The surface this antibody Fv covers is a patch of loops, strand edges and helices on a GNAT superfamily N-acetyltransferase from Streptosporangiaceae. Every structure here is computed, and every shift in binding is a prediction, not a measurement.

Target: MTPTEPASPPQSVPPAGEEPRPAPEVRPASIRDAALLARLNDFVHSVHARNRPDVFRSGAAHAELVPIFETHLAREDVRAFVAHLAGRPVGYALAVIADRPGDALVRPRTFVILEHLAVDPRAARTGVATALVEAVRTAGGREGCSSLLTDVWDFNADARAFYEAAGFTPMRHILERSI

Starting design: VH: DVQLQESGPSLVKPSQTLSLTCSVTGDSISSSSWSWIRKFPGNRLEYMGYVRDEEQIFYNPSLKSRISITRDTSKNQYYLDLNSVTTEDTATYYCANLLRAYWGQGTLVTVSA VL: DIVLTQSPATLSVTPGNSVSLSCRASQSVDKYLHWYQQKSHESPRLLIKAATTLQSGIPSRFSGSGSGTDFTLSINSVETEDFGMYFCQQSLGELKTFGGGTKLEIK

The two are predicted to dock like this:
Amino acid sequence: MTPTEPASPPQSVPPAGEEPRPAPEVRPASIRDAALLARLNDFVHSVHARNRPDVFRSGAAHAELVPIFETHLAREDVRAFVAHLAGRPVGYALAVIADRPGDALVRPRTFVILEHLAVDPRAARTGVATALVEAVRTAGGREGCSSLLTDVWDFNADARAFYEAAGFTPMRHILERSI
Amino acid sequence: DVQLQESGPSLVKPSQTLSLTCSVTGDSISSSSWSWIRKFPGNRLEYMGYVRDEEQIFYNPSLKSRISITRDTSKNQYYLDLNSVTTEDTATYYCANLLRAYWGQGTLVTVSA
Amino acid sequence: DIVLTQSPATLSVTPGNSVSLSCRASQSVDKYLHWYQQKSHESPRLLIKAATTLQSGIPSRFSGSGSGTDFTLSINSVETEDFGMYFCQQSLGELKTFGGGTKLEIK
């Protein structure tokens, strides 16, 4: 699966004098959530497929995606989360715990890689993406990870803005040139 | 320093339930996957299943009608119950966390009349 | 179920010589294949994770290679402490499976 991106930018607070909207509720995902994650994946995959159709396929059948998500969720190094807003599932995150032993040139590291982040556009600016990233960060911390990594495609300015506001800084750049 | 220690009876009669406890020190069982694995006479290893949280439990299909793996995070322990045992269930039973490469010492359980 | 077939079942070697142990999977397990050593009356010890990653504290004479269905554990210049059982284990799916083992013994 390709690296993920959030669907939402930060949102203004409710007007003074009103009760705040319900906070997103985040829970761990299990293999039983594979079909749900496959459906939610379209919120981010459709953006990738629209922007880079030379890289990303479109139109995959749901039945083809479910086994792929089942395989991901079966791995012991995967941590996944589903977010609900007012009882409705609106997003998910999928992350992988990576343990690099290092060598003569590179120090050993344990880190968590956020591979998928998808949020229903109708839940934009409700804190869902932030809550999912925080759940991933917390899970990584419990596993002894020193950092949280993610890839973001350059065409997705909204995702880049979200990650910057969430405290991410660029680590490396992948550059592309035609032959 | 993380330690896993199996405890329970070393002898169980056929048709009874084999019940084992894994006590974990030096790490919390509230995250990660915690497994039971057994080694039969003749060195064959069989994965029995894992528990992560109440929503992520897996049992080997060959055992699915007989096995239960549960946990008590307040005691930092997790448990194996294997029902209706036969002499073919005689094995050394290990608790383990495969992702982190933690294994208990193993406990031999003999099933005989 | 994913079946892991290890060969040979027994490997006799003089200390100082090098050996290779084979593990073949009945279907691709990608890189999710791990190697363990188990000596008499001890619990398994992880040597190689994800086909090639040498674990901390494991001597550099151990190495792993392969992906998909064919995997090899190599031991350069076997030492007397290396004798014992070696198992491969896959973690592609929820049902983990182990190979039948290779006994490494002194010639």
């Amino acid at each position: 699966m390709t690296p993920t991106e959030p669907a939402s930018p930060p949102q203004s607070v409710p007007p003074a004098g009103e009760e705040p909207r319900p906070a997103p509720e985040v829970r761990p995902a299990s293999i039983r959530d594979a079909a749900l994650l496959a459906r939610l994946n379209d919120f981010v995959h459709s953006v990738h497929a629209r922007n880079r159709p030379d890289v990303f396929r479109s139109g995959a059948a749901h039945a083809e995606l479910v086994p792929i998500f089942e395989t991901h969720l079966a791995r012991e190094d995967v941590r996944a989360f589903v977010a609900h807003l007012a009882g409705r599932p609106v997003g998910y995150a999928l992350a992988v715990i990576a343990d690099r032993p290092g060598d003569a040139l590179v120090r050993p590291r344990t880190f968590v890689i956020l591979e998928h982040l998808a949020v229903d556009p109708r839940a934009a600016r409700t804190g869902v993406a932030t809550a999912l990233v925080e759940a991933v960060r917390t899970a990584g911390g419990r596993e002894g990870c020193s950092s949280l990594l993610t890839d973001v495609w350059d065409f997705n300015a909204d995702a880049r803005a979200f990650y910057e506001a969430a405290g991410f800084t660029p680590m490396r750049h992948i550059l592309e040139r035609s032959i | 320093d993380v330690q896993l220690q199996e405890s329970g009876p070393s002898l169980v009669k056929p048709s009874q339930t084999l019940s084992l406890t894994c006590s974990v020190t030096g790490d919390s069982i509230s995250s990660s996957s915690w497994s039971w694995i057994r080694k039969f006479p003749g060195n064959r290893l069989e994965y029995m299943g894992y528990v992560r949280d109440e929503e992520q439990i897996f049992y080997n299909p060959s055992l699915k009608s007989r096995i239960s793996i549960t946990r008590d995070t307040s005691k930092n322990q997790y448990y194996l119950d294997l029902n209706s045992v036969t002499t073919e269930d005689t094995a050394t039973y290990y608790c383990a966390n495969l992702l982190r490469a933690y294994w208990g010492q193993g406990t031999l359980v003999t099933v005989s009349a | 179920d994913i079946v892991l077939t290890q060969s040979p079942a027994t490997l006799s070697v003089t200390p100082g010589n090098s050996v290779s142990l084979s593990c073949r999977a009945s279907q691709s397990v990608d890189k999710y294949l791990h190697w363990y050593q188990q000596k008499s009356h001890e619990s398994p010890r992880l040597l190689i994770k994800a086909a090639t990653t040498l674990q901390s504290g494991i001597p550099s004479r151990f190495s792993g290679s392969g992906s998909g269905t064919d995997f090899t554990l190599s031991i350069n210049s076997v030492e007397t402490e290396d004798f014992g059982m070696y198992f491969c284990q896959q973690s592609l799916g929820e049902l983990k499976t182990f190979g039948g083992g290779t006994k490494l013994e002194i010639k």

H: and L: mark the binder's heavy and light chains, target residues have no prefix, and numbering runs sequentially along each chain. The baseline is the best design so far.

What happens when H:serine 30 and H:serine 31 both change to tryptophan, H:serine 33 to methionine and H:leucine 98 to asparagine? The set is predicted to be harmful. In the baseline's CDR-H1, H:Ser31 rests against Arg142 and H:Ser33 against Glu76. The variant cannot be placed reliably on the target, so crowding by the larger side chains is only a guess.

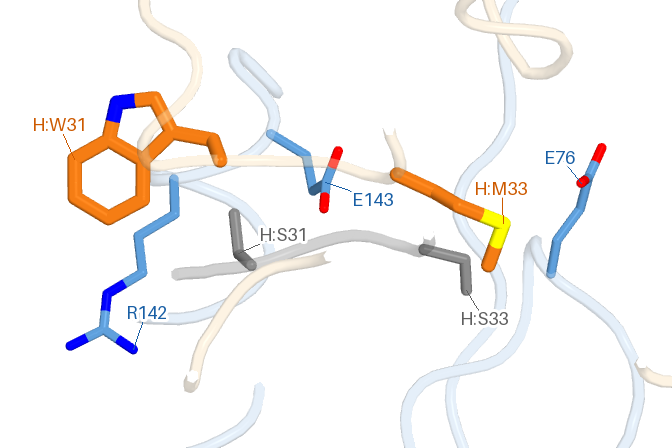
H:serine 31 to tryptophan and H:serine 33 to methionine near Glu76, Arg142 and Glu143, with old side chains gray, new ones orange and target residues blue. Throughout, dashed lines are the polar contacts of just the one model drawn; a bond that most other predictions lack is treated as absent in the text.

How does H:tyrosine 50 to aspartate fare alongside L:tyrosine 32 to leucine? The pair comes out behind in the prediction. H:Tyr50 grazes Glu76 and L:Tyr32 leans on Arg75, but the variant's position is uncertain. An acid near Glu76 or the loss of a ring beside Arg75 could be responsible.

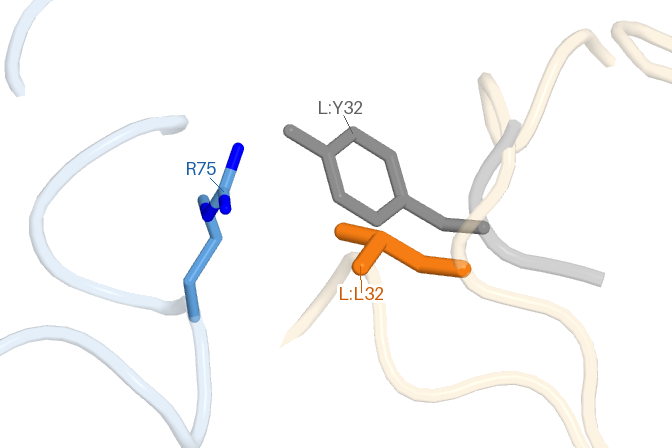
L:tyrosine 32 to leucine, beside Arg75.

What does L:glutamate 94 to tyrosine do? It is predicted to be harmless, with no real gain. This CDR-L3 position keeps its contact with Ala74, and the ring also reaches Ile31. The extra nonpolar contact apparently adds little, and the baseline stays.

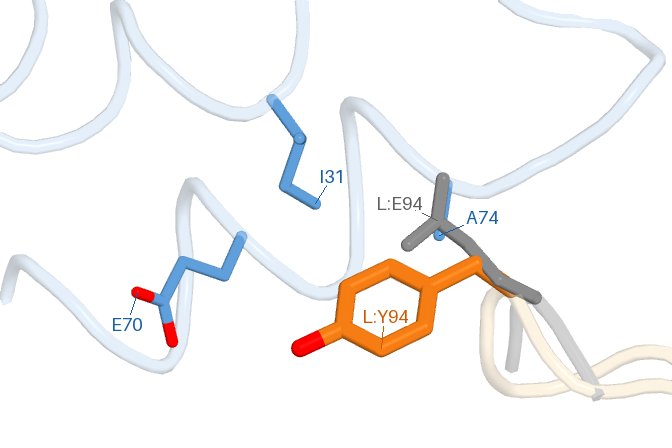
L:glutamate 94 to tyrosine, with Ile31, Glu70 and Ala74.

And if L:glutamate 94 to tyrosine comes with H:serine 30 to threonine? The prediction again stays about level, so neither is kept. The tyrosine meets Ile31 and Ala74 as before, while H:Thr30 just brushes Arg142, where the serine has no stable contact.

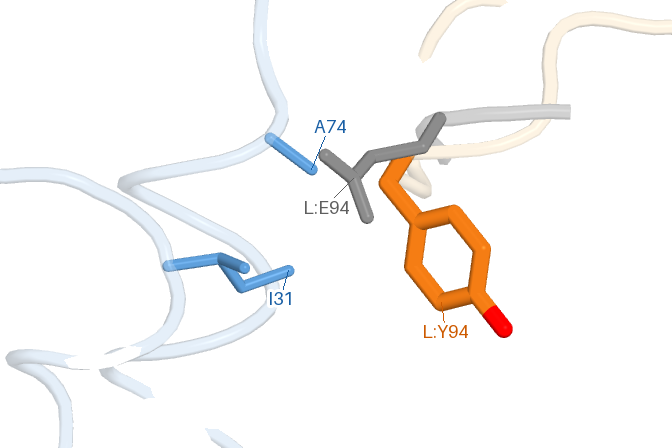
L:glutamate 94 to tyrosine, with Ile31 and Ala74.

What comes of H:serine 32 to arginine, H:serine 35 to asparagine, L:leucine 92 to phenylalanine and L:glutamate 94 to proline? Together they are predicted to be tolerated, and the baseline stands. H:Ser32 only skims Arg79 and Glu143, whereas the arginine forms a salt bridge with Glu143 and a hydrogen bond to the backbone of Arg142. The other positions keep their partners. The contacts do not explain why the new bonds bring no net gain.

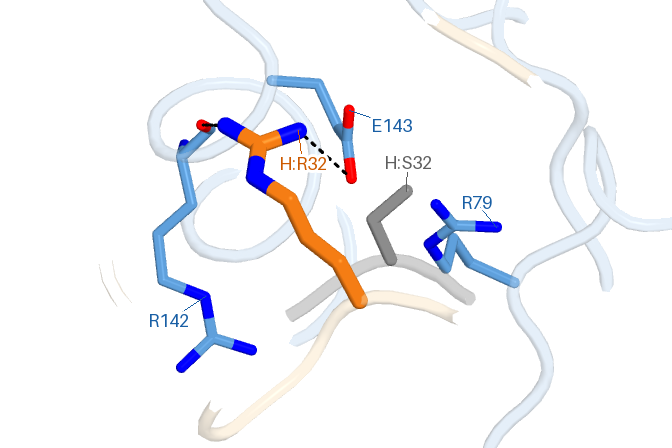
H:serine 32 to arginine, among Arg79, Arg142 and Glu143.

How about H:serine 32 to tryptophan, alone? This change is predicted to be damaging. The serine's light touch on Arg79 and Glu143 gives way to a complex that cannot be modelled with confidence. A broad, rigid ring may not fit where a flexible arginine does.

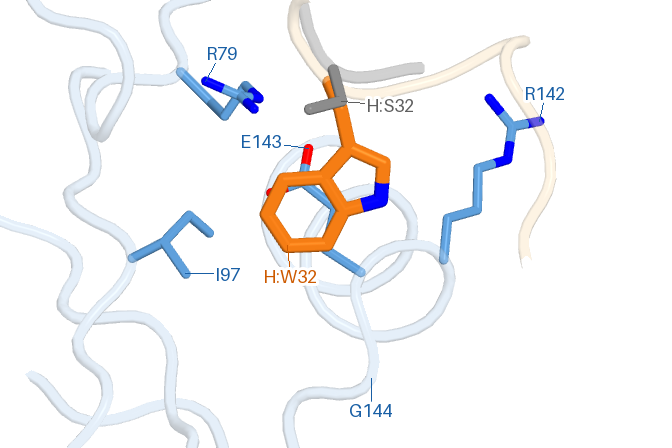
H:serine 32 to tryptophan, with Arg79, Ile97, Arg142, Glu143 and Gly144.

Where do L:leucine 92 to valine and L:lysine 96 to arginine lead? The pair comes out far ahead in the prediction and becomes the baseline. L:Arg96 keeps the lysine's contact with Glu76 and adds a hydrogen bond to the backbone of Ala74, a job suited to arginine's several hydrogen donors. L:Val92 trades the leucine's firmer contact with Thr71 for glancing ones with Thr71, Ala74 and Arg75. Elsewhere, H:Arg100 stays against Glu143 but loses its salt bridge. The new hydrogen bond is a plausible source of the gain, though neither change is tested alone.

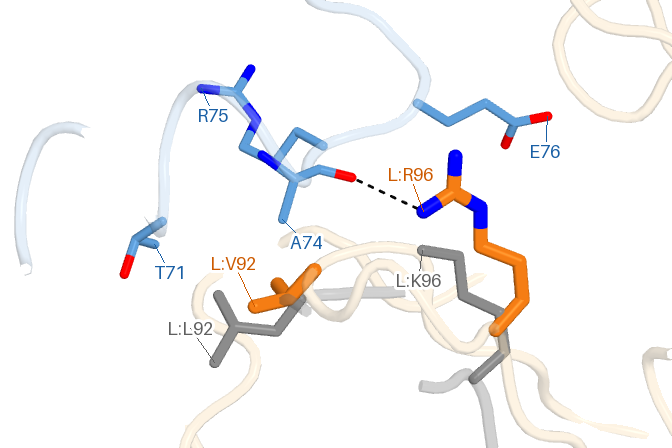
L:lysine 96 to arginine and L:leucine 92 to valine, beside Thr71, Ala74, Arg75 and Glu76.

What is the effect of H:serine 31 to glycine? It is predicted to be helpful and is carried forward. The serine presses against Arg142, while the glycine only grazes Arg142 and Glu143. Removing the side chain may relieve a tight spot or let CDR-H1 bend more comfortably.

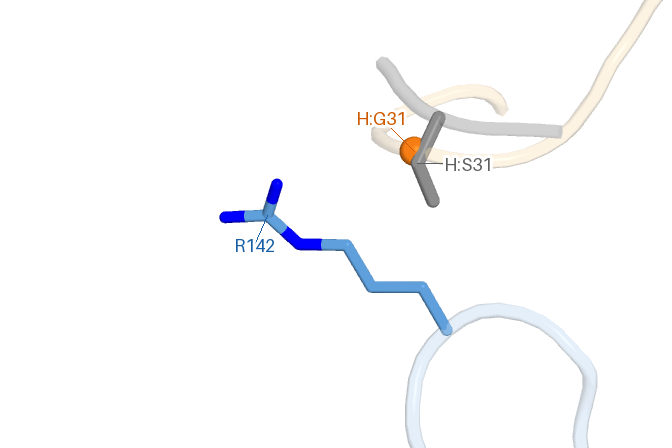
H:serine 31 to glycine, next to Arg142.

What follows from H:leucine 99 to methionine with L:serine 91 to asparagine? The prediction marks them as severely damaging. In the baseline, both positions hydrogen-bond to Glu76 through their backbones, and both bonds disappear. H:Met99 still lies against Glu76, Asp77 and Ile97 and even reaches Glu143, but L:Asn91 hardly meets Arg75 and Glu76. The new side chains probably shift the CDR3 loops, showing how even a backbone bond can depend on the side chain.

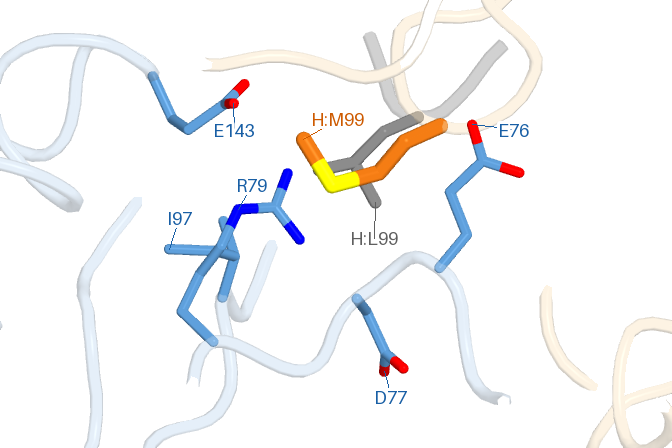
H:leucine 99 to methionine, with Glu76, Asp77, Arg79, Ile97 and Glu143.

How do H:aspartate 27 to threonine and H:glutamine 56 to asparagine perform? They are predicted to be advantageous, and both join the baseline. Position H:27 has no lasting target contact either way. In CDR-H2, H:Gln56 rests on Pro28, whereas the shorter asparagine hydrogen-bonds to the backbone of Ala29 and lies against Ser30. H:Asp53 now meets Pro28, and the backbone of H:Glu55 bonds to Arg32. A closer fit of this whole loop is the likeliest explanation.

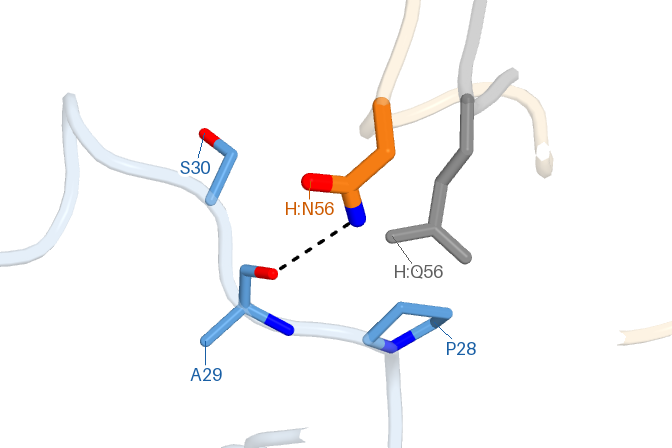
H:glutamine 56 to asparagine, along Pro28, Ala29 and Ser30.

What about H:glycine 31 to arginine? It comes out behind in the prediction. The glycine's faint contacts with Arg79, Arg142 and Glu143 give way to a side chain against Arg142, and a new hydrogen bond from H:Ser28 to Arg142 does not make up for it. Since glycine also beats serine, this position seems to prefer no side chain.

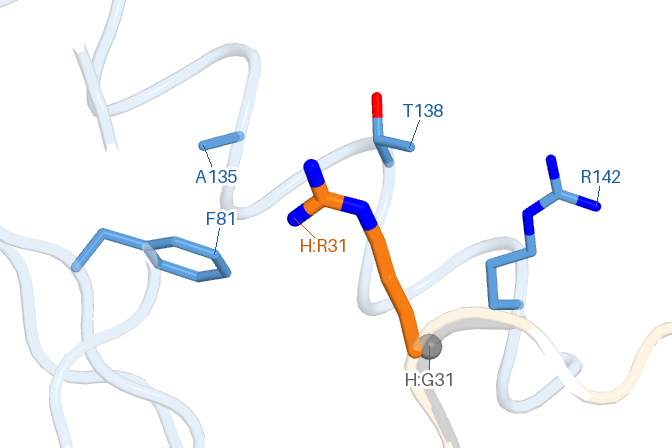
H:glycine 31 to arginine, with Phe81, Ala135, Thr138 and Arg142.

What results from H:serine 30 to arginine plus H:asparagine 56 to histidine? This pair is predicted to be very harmful. H:Ser30 by now touches Arg142, and the arginine puts a second positive charge there. H:His56 preserves the contacts with Ala29 and Ser30 and reaches Pro28, which H:Asp53 leaves. H:Arg100 gains a hydrogen bond to the backbone of Glu143. Repulsion from Arg142 is the leading suspect, but the histidine may share the blame.

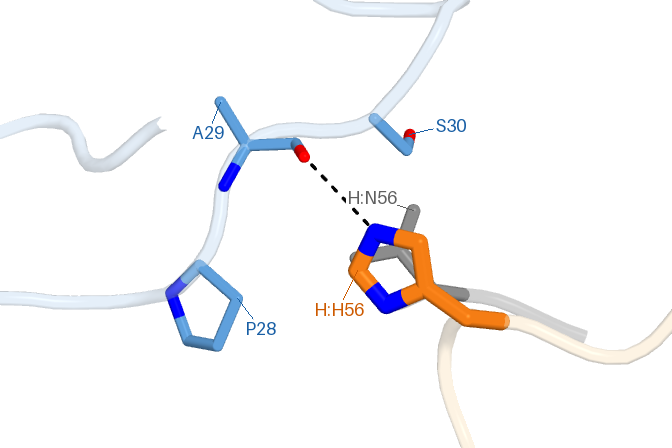
H:asparagine 56 to histidine, along Pro28, Ala29 and Ser30.

How does the design respond to H:serine 32 to glutamate and H:leucine 98 to asparagine? It falls far behind in the prediction. In this baseline H:Ser32 hydrogen-bonds to Glu143. The glutamate loses that bond and sets acid beside acid, and H:Arg100 also loses contact with Glu143. Position H:98 only brushes Glu76 either way, so repulsion seems the likelier cause, although the asparagine is never tested alone.

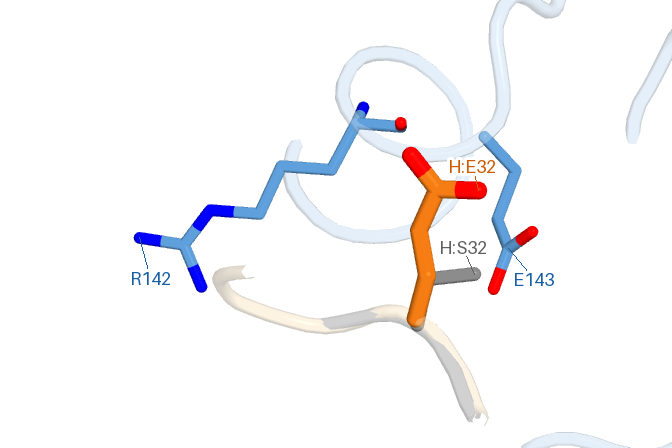
H:serine 32 to glutamate, beside Arg142 and Glu143.

What do H:serine 30 to leucine, H:serine 32 to glycine, H:glutamate 55 to valine and L:tyrosine 32 to histidine do together? They are predicted to be helpful, and all are kept. H:Leu30 rests on Arg142 without adding charge. H:Val55 retains the Pro28 contact and the backbone bond to Arg32 while adding Ser30, and H:Glu54 now meets Pro28. Meanwhile H:Gly32 gives up the hydrogen bond to Glu143, and L:His32 gives up the one to Arg75. Better nonpolar packing may outweigh those losses, but no single change can be credited.

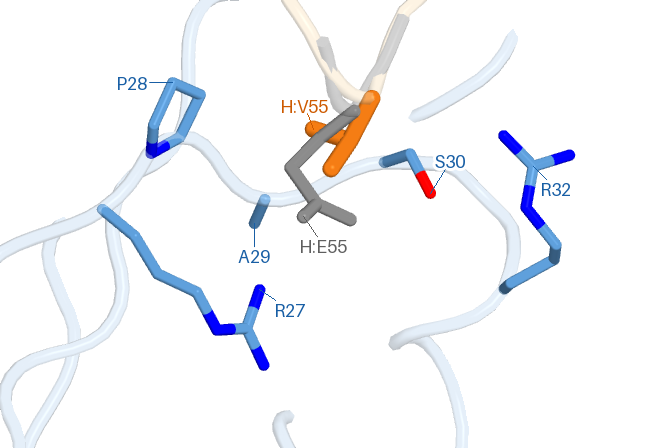
H:glutamate 55 to valine, with Arg27, Pro28, Ala29, Ser30 and Arg32.

That baseline is the best design overall, far ahead of the start in the prediction and with a confidently modelled interface.

Final design: VH: DVQLQESGPSLVKPSQTLSLTCSVTGTSILGGSWSWIRKFPGNRLEYMGYVRDEVNIFYNPSLKSRISITRDTSKNQYYLDLNSVTTEDTATYYCANLLRAYWGQGTLVTVSA VL: DIVLTQSPATLSVTPGNSVSLSCRASQSVDKHLHWYQQKSHESPRLLIKAATTLQSGIPSRFSGSGSGTDFTLSINSVETEDFGMYFCQQSVGELRTFGGGTKLEIK

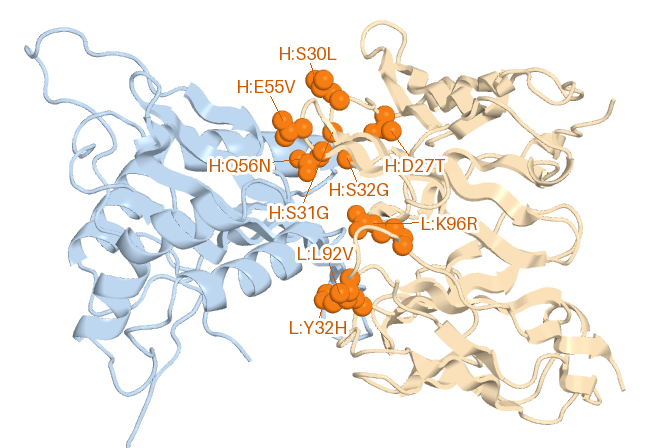
The whole final complex, with the target pale blue, the binder pale orange and side chains that differ from the start as orange spheres.

What, then, does this target want from a binder? The predictions favor a firm hold around Glu76, with H:Leu99 and L:Ser91 supplying backbone hydrogen bonds and L:Arg96, introduced with L:Val92, reaching the backbone of Ala74. Along Pro28 to Arg32, they favor compact side chains, such as nonpolar H:Val55 and hydrogen-bonding H:Asn56. Facing Arg142 and Glu143, they favor glycine at H:31 and accept leucine at H:30 and glycine at H:32. L:Lys49 forms a salt bridge with Asp99, though no trial tests it, and L:94 tolerates varied side chains. The predictions argue against tryptophan at H:32, arginine at H:30 or H:31, an acid beside Glu143, and changes that cost the backbone bonds to Glu76.